# Designing a minibinder for clostridial ATP synthase subunit delta

The target is ATP synthase subunit delta from Clostridia, or possibly one domain of it.

Target sequence: MTAAEKEYGGALYALAAEEHCEDAVLEGLTLAADAFRETPGYLKLVQNPAVPREERLAMLDEAFGAGVHVYVLNFLKILCGKSALGMAAGCLQEYKALLYEARGILPVQAVSAVPLDEAQRRALCDSLAQKTGRTILLETAVDPSVLGGVKLRYEGLELDGTAAGRLAALRRALTQA

Starting binder: MEELIKEIKDELNLSDKQVKRLEKFVEEYGDGYKALISMIKIGGPEDVDLLLEAFEKEYKKKQ

This is the structural model for those sequences.
């Protein structure tokens, strides 16, 4: 994530927080970032300097005008004018980090060999919340190569031998329940 | 309000024409000027006319 992405994403978050529309802006920015990732040809077209600026902005209106908060639409138009729509994913990353910090949310990725059922998800969330004092936003994934229990990843923390040891103890405790 | 407009004029070197249009938006609609100023800070002077048009259209619909 670049300094520019932190600057623009942070500024959008500050606006959304002041205007009390953080969730609507998050939803729209997520939709836009996903659309650019899934449709690289569209991104190339709206960034193509051979297309007049007014037409490129109209393409954004057509694609997003009914589906995202107006602050997101205008933010995309700003980025488009700077040939910087490719920054949308990084801006989203910064926006989410600020929002989760403000709400006391800790996003956690849990990877297991088989899908966790609802009771297992709840138990994991409750255990992590108790240990961290934070609200847990649990994202789950399945990787059949995981040996026993659940592999945990915290956003902002990369697990190494020491960090893995602490998470392994938590994982062991959850598998004994 | 005049403090925010003066800050933006000085920071971004806005033209007198752009400042007058911004002042007209504030006078005519009243609401949303803080959001408009925030977006202008993100976009810089090259996006002022774009943002004024977008906000004018949005706030005209609310009337």
């Amino acid at each position: 994530m670049t300094a520019a992405e932190k600057e623009y994403g942070g500024a959008l978050y500050a606006l959304a927080a002041e205007e009390h529309c953080e969730d609507a802006v998050l939803e729209g920015l997520t939709l836009a970032a996903d659309a650019f990732r899934e449709t690289p040809g569209y991104l190339k077209l709206v960034q193509n300097p051979a297309v007049p600026r007014e037409e490129r902005l109209a393409m954004l209106d057509e694609a997003f005008g009914a589906g995202v908060h107006v602050y997101v639409l205008n933010f995309l138009k700003i980025l488009c004018g700077k040939s910087a729509l490719g920054m949308a994913a990084g801006c989203l990353q910064e926006y989410k980090a600020l929002l989760y910090e403000a709400r006391g949310i800790l996003p956690v990725q849990a990877v297991s060999a088989v899908p966790l059922d609802e009771a297992q998800r709840r138990a994991l969330c409750d255990s992590l919340a108790q240990k961290t004092g934070r609200t847990i936003l649990l994202e789950t994934a399945v990787d059949p190569s995981v040996l026993g229990g659940v592999k945990l990843r915290y956003e902002g923390l990369e697990l190494d031998g020491t960090a893995a040891g602490r998470l392994a103890a938590l994982r062991r405790a959850l598998t004994q329940a | 309000m005049e403090e925010l407009i003066k800050e933006i004029k000085d920071e971004l070197n806005l033209s007198d024409k752009q400042v007058k249009r911004l002042e007209k938006f504030v006078e005519e609609y009243g609401d949303g000027y803080k959001a408009l100023i925030s977006m202008i800070k993100i976009g810089g002077p090259e996006d002022v006319d774009l943002l004024l048009e977008a906000f004018e259209k949005e706030y005209k619909k609310k009337q």

All structures here are predictions, and every effect on binding is computed from them rather than measured.

## Helices 3 and 4 against the target

Q: The starting binder is the first parent sequence, the best design so far. What do A35->K and F55->V do to it?

A: The variant ranks far lower. Binder A35 in helix 3 lies against target E19 and Y71, and F55 in helix 4 also meets Y71. The model now finds no reliable binding position. Lysine may crowd the tyrosine, or valine may cover too little of it.

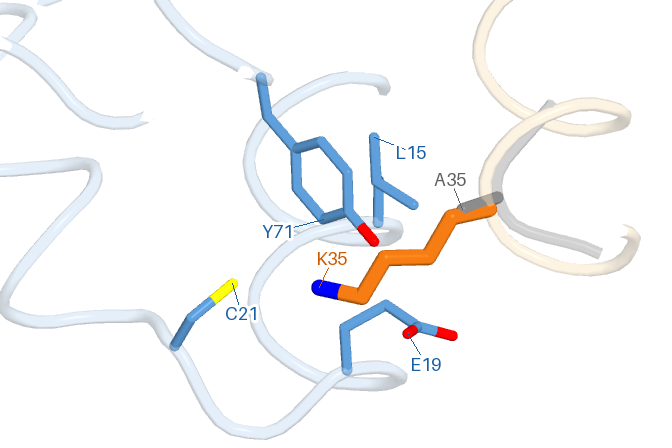
A35->K overlaid on the parent's pose near target E19 and Y71, with the old side chain gray, the new one orange and target residues blue. Dashes in these pictures mark polar contacts in a single prediction; a bond that most other predictions lack is treated as absent in the text.

Q: How do L51->E and E58->S fare in helix 4?

A: The design is far less likely to bind, by the model, and cannot be placed with confidence. Binder L51 rests against target N74 and I78, while E58 only grazes V70. A charge beside nonpolar I78 is the likelier problem, though neither change is tested alone.

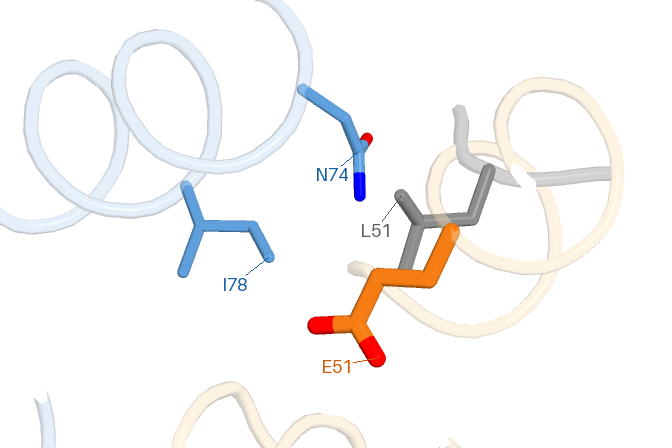
L51->E beside target N74 and I78.

Q: What follows from M39->G with A54->V?

A: This step ranks far lower, with no dependable docking. Binder M39 reaches from helix 3 to target L15, N74 and F75, while A54 in helix 4 just brushes N74. Glycine removes the side chain and tends to loosen helices, and valine adds branched bulk. Either could contribute.

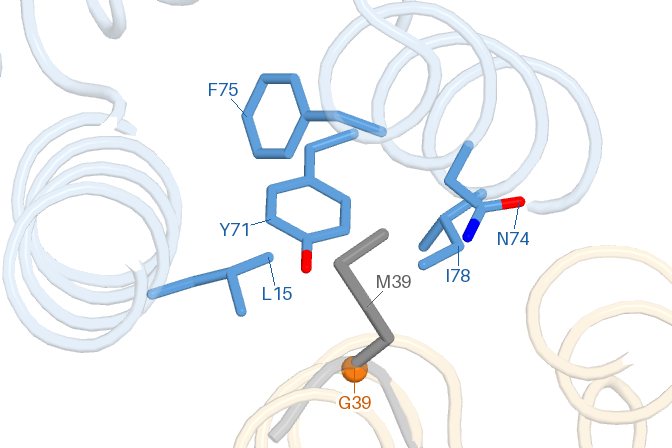
M39->G near target L15, N74 and F75.

Q: What about I42->L and G43->I in helix 3?

A: They rank far below the parent sequence and leave the complex uncertain. Binder I42 nestles among target Y8, A11, F75 and I78, and the G43 backbone hydrogen-bonds to K82. Leucine may fit differently, and a side chain at 43 may obstruct that close approach.

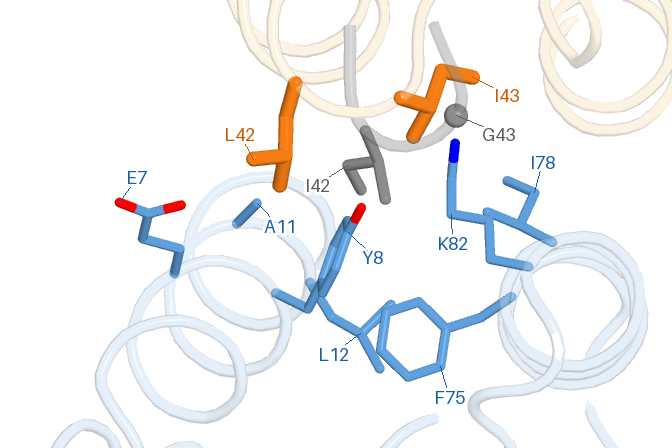
I42->L and G43->I among target Y8, F75, I78 and K82.

Q: What happens with A35->E and L50->A?

A: By the model, binding is far less likely, and no trustworthy arrangement emerges. Glutamate at binder position 35 could repel target E19. Alanine is probably too short to replace the contacts that L50 makes from helix 4 to target L57 and K77.

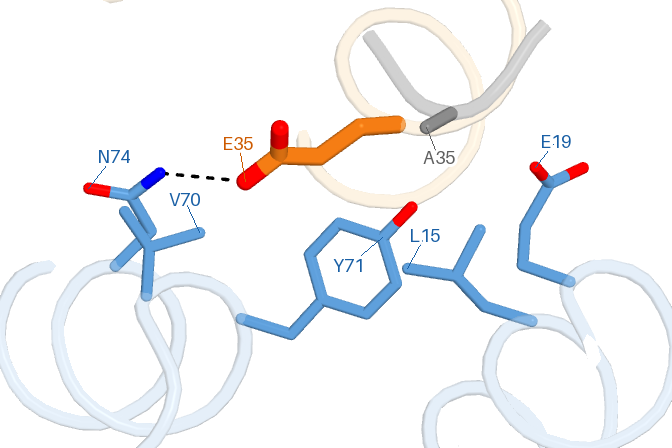
A35->E near target E19 and Y71.

## Around target Y71 and V70

Q: What does A35->P do alone?

A: It ranks about level with the parent sequence and is not kept. Proline touches target E19 and Y71 just as alanine does. It is compact and often tolerated near the start of a helix, which may explain why it fits.

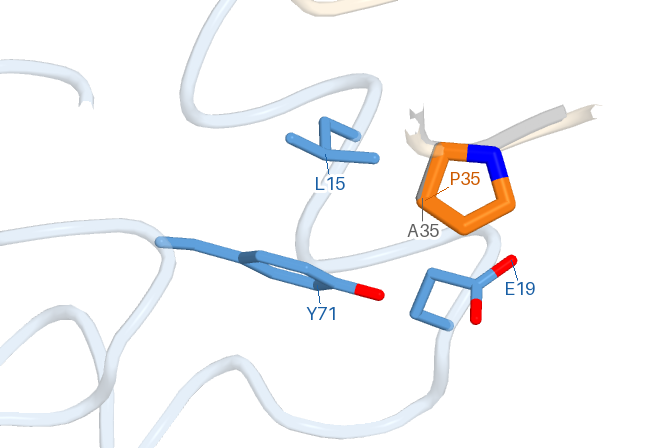
A35->P beside target L15, E19 and Y71.

Q: How does I42->E with F55->Y compare?

A: It ranks far lower, and the model cannot settle on a complex. Glutamate brings charge to the nonpolar site that binder I42 fills between target Y8, A11, F75 and I78. That seems costlier than adding a hydroxyl to the binder ring beside target Y71, but the effects are not separated.

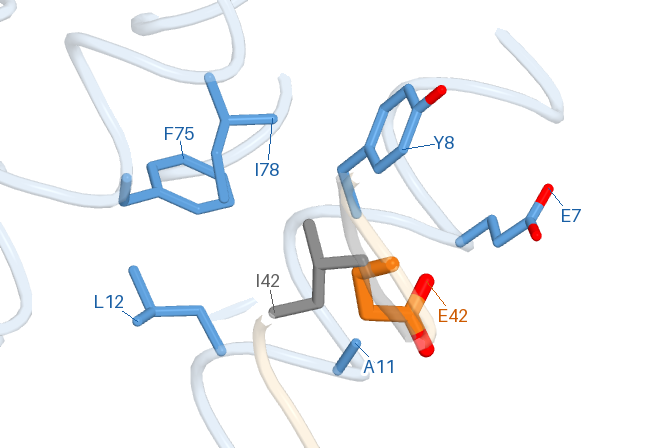
I42->E overlaid on the parent's pose among target Y8, A11, F75 and I78.

Q: What is the effect of E58->Y in helix 4?

A: The variant is far less likely to bind, by the model. Tyrosine lies against target V70, which glutamate only skims, while binder D47 loses contact with target I78. The ring might shift the helix, but these contacts do not clearly explain so large a drop.

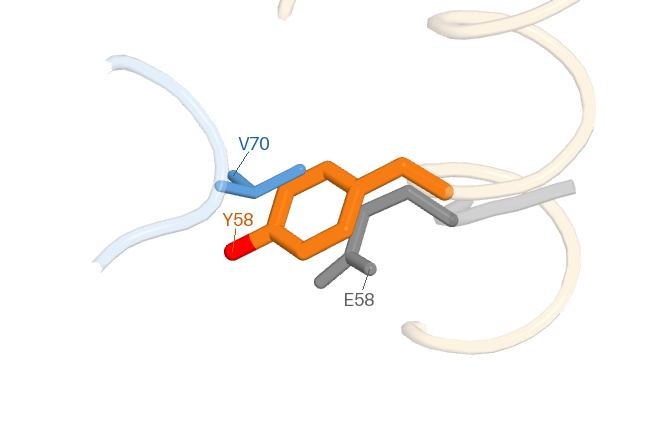
E58->Y next to target V70.

## Helix 4 beside target R53 and K77

Q: How do D47->E and L50->M fare?

A: The pair ranks higher and becomes the parent sequence. Binder E47 keeps aspartate's salt bridge to target R53 and its contact with I78. M50 still meets target K77 but leaves L57, and binder E46 loses its salt bridge to K82. Longer, more flexible side chains may settle more easily here, although the contacts show no obvious gain.

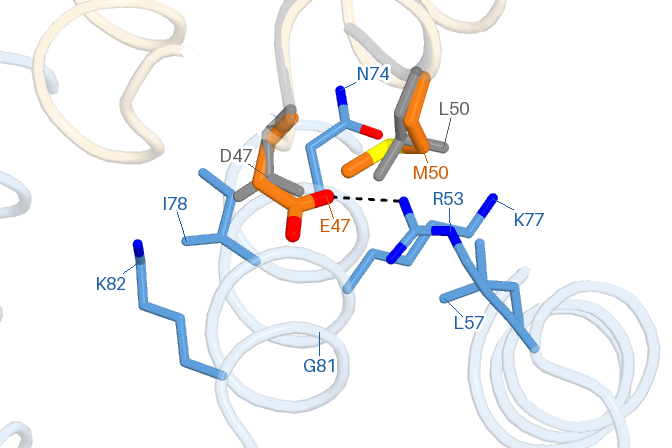
D47->E and L50->M near target R53, L57, K77 and I78.

Q: What if those positions take E47->K and M50->E?

A: The result ranks far lower, with no credible placement on the target. Lysine puts a positive charge where binder E47 pairs with target R53, so repulsion is plausible. Glutamate at 50 could in principle attract target K77, but it gives up methionine's nonpolar surface.

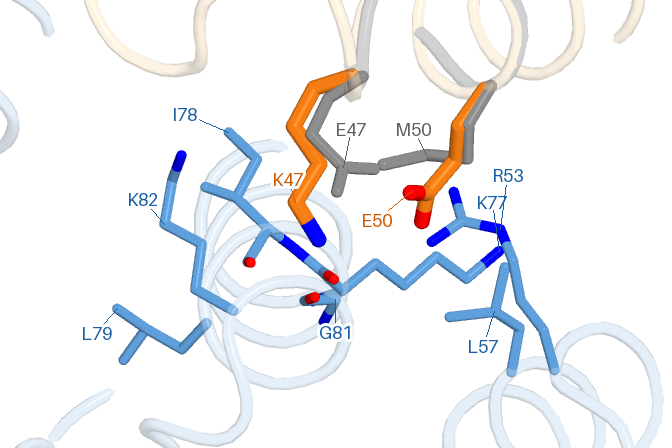
E47->K and M50->E overlaid on the parent's pose near target R53 and K77.

## The nonpolar middle and its neighbors

Q: What comes of swapping isomers, with I42->L and L51->I?

A: The model makes this design far less likely to bind. Binder L42 keeps target Y8, A11 and F75 but loses I78, while I51 keeps I78 and loses N74. Binder M39 also trades target F75 for Y71. Since the side chains stay equally large and nonpolar, their branching appears to matter in at least one position.

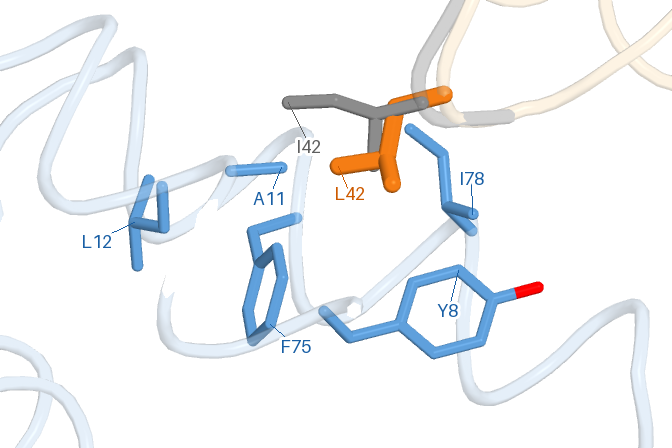
I42->L among target Y8, A11, F75 and I78.

Q: How does helix 3 respond to A35->H and M39->V?

A: The design ranks far lower and has no well-defined bound position. Histidine is much larger than the alanine beside target E19 and Y71. Valine may be too short to span target L15, N74 and F75 as methionine does.

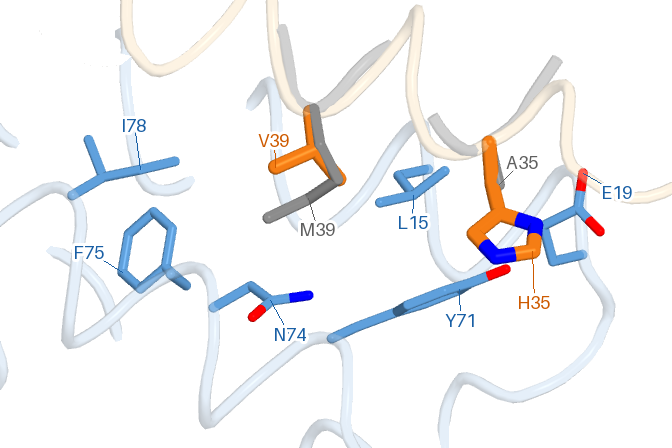
A35->H and M39->V near target L15, E19, Y71 and F75.

Q: And M39->F with G43->A?

A: This step also falls far down the ranking, without a reliable complex. A rigid ring may not follow methionine's path between target L15, N74 and F75. Even a methyl group at binder position 43 might disturb the backbone hydrogen bond to target K82.

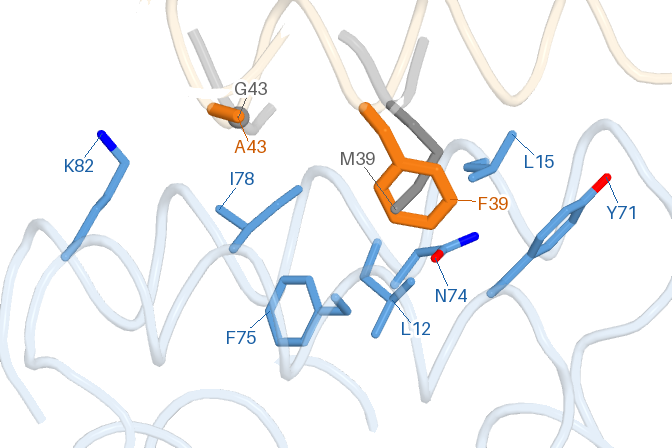
M39->F and G43->A near target L15, F75 and K82.

Q: What do E47->Q and L51->R bring?

A: Binding becomes far less likely, by the model, and the docking is uncertain. Glutamine lacks the charge for the salt bridge to target R53. Arginine replaces the leucine against target N74 and I78 with a long, positive side chain, close to the target's own K77. Both could be unfavorable.

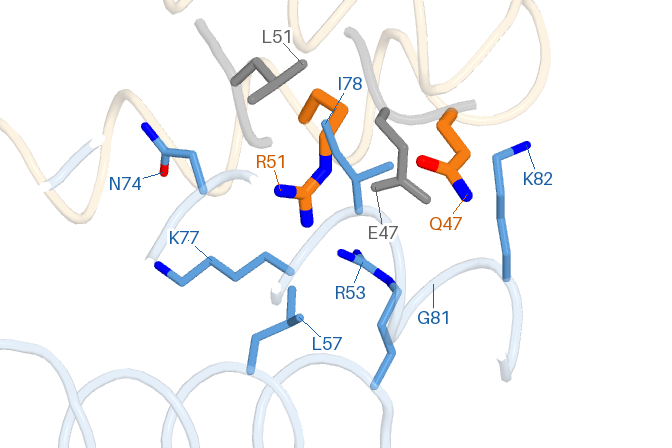
E47->Q and L51->R near target R53, N74, K77 and I78.

Q: What does M50->F do by itself?

A: It ranks far lower. Phenylalanine still touches target K77, but contacts shift elsewhere. Binder M39 leaves target N74 and F75 for Y71, binder L51 loses N74, and binder K34 picks up target E18. The ring seems to push the binder out of its seat, where leucine and methionine both fit.

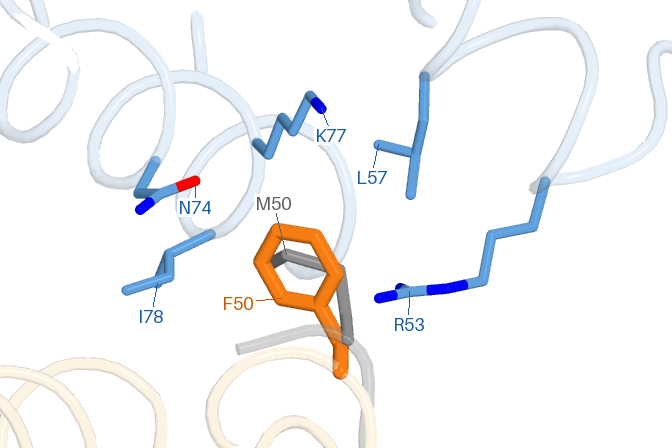
M50->F near target L57, N74 and K77.

Q: How do A35->L and M50->R turn out?

A: They rank far below the parent sequence, and the model cannot dock the binder convincingly. Leucine adds bulk where binder A35 meets target E19 and Y71. Arginine replaces methionine's contact with target K77 with a like charge that may be repelled.

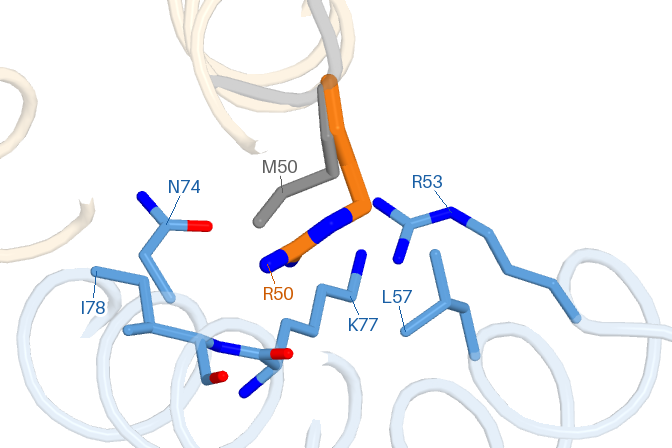
M50->R overlaid on the parent's pose near target R53 and K77.

## The rim of the interface and helix 2

Q: What does S38->A change in helix 3?

A: The rank is about the same, and the parent sequence stays. Serine and alanine both make only glancing contact with target L15, so the hydroxyl seems to contribute little.

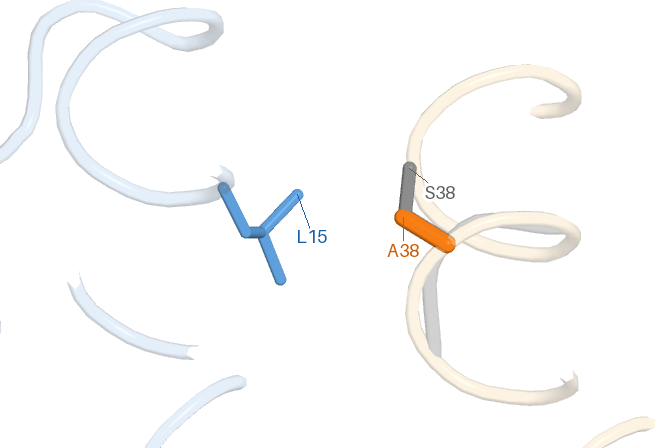
S38->A beside target L15.

Q: What happens when A35->P is paired with A54->N?

A: The design is more likely to bind, by the model, and both changes are carried forward. Binder P35 keeps the contacts with target E19 and Y71. N54 forms a hydrogen bond to target N74, which alanine hardly reaches, and binder S38 now settles against target L15. Proline alone made little difference in an earlier parent sequence, so the new hydrogen bond is the likelier cause, though A54->N is never tested alone.

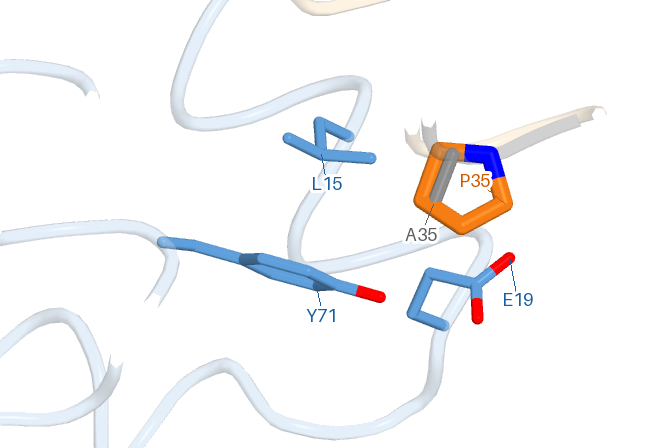
A35->P beside target L15, E19 and Y71.

Q: What is the effect of V26->K in helix 2?

A: It ranks higher and is kept. Neither valine nor lysine at this binder position makes lasting contact with the target, so the contacts do not explain the gain. Lysine favors helices more than valine does and might help the binder's own fold.

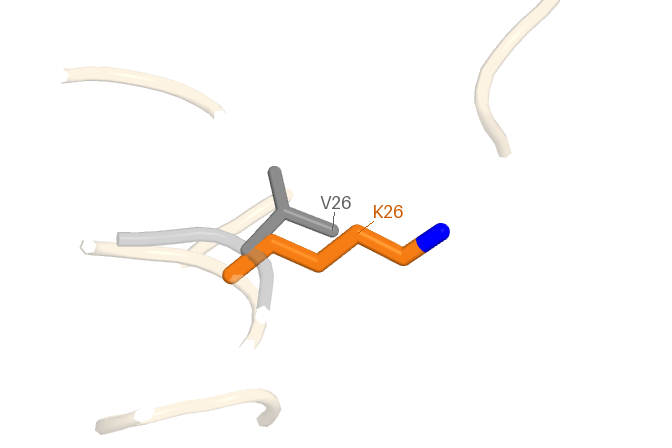
V26->K, with no target residue close enough to be drawn.

## The whole interface

Q: Which design ranks highest overall?

A: The one carrying V26->K, A35->P, D47->E, L50->M and A54->N. It ranks far higher than the starting binder, and its interface is predicted with confidence.

Final binder: MEELIKEIKDELNLSDKQVKRLEKFKEEYGDGYKPLISMIKIGGPEEVDMLLENFEKEYKKKQ

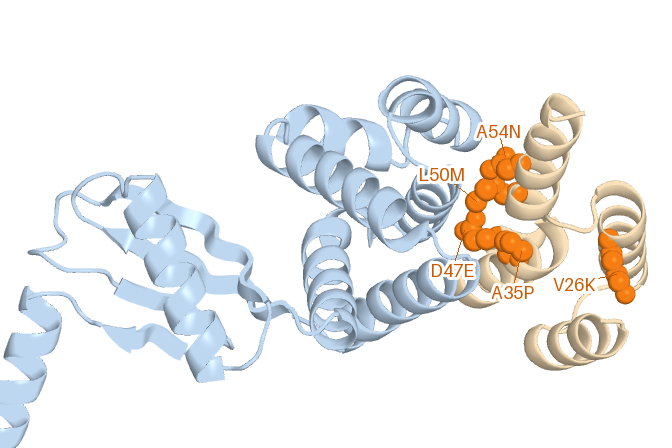
The final complex, with the target pale blue, the binder pale orange and side chains that differ from the start as orange spheres.

Q: What does this target want from a binder?

A: The predictions favor a closely fitted nonpolar center. Binder M39 spans target L15, N74 and F75, I42 sits among Y8, A11, F75 and I78, and L51 covers N74 and I78. At binder position 50, a flexible methionine lies against target K77 and, in the final design, I78.

Around that center, they favor an acidic residue at binder position 47 for target R53, asparagine at 54 for N74, and glycine at 43, whose backbone bonds to K82. Position 35 suits compact alanine or proline against target E19 and Y71, and serine or alanine serves at 38. Lysine is favored at 26, away from the target.

Aromatic rings at binder positions 50 and 58 are best avoided, since each alone ranks far lower. Charges or altered shapes in the center, larger residues at 35 or 43, and loss of the acid at 47 also look unfavorable, though that evidence comes only from paired changes.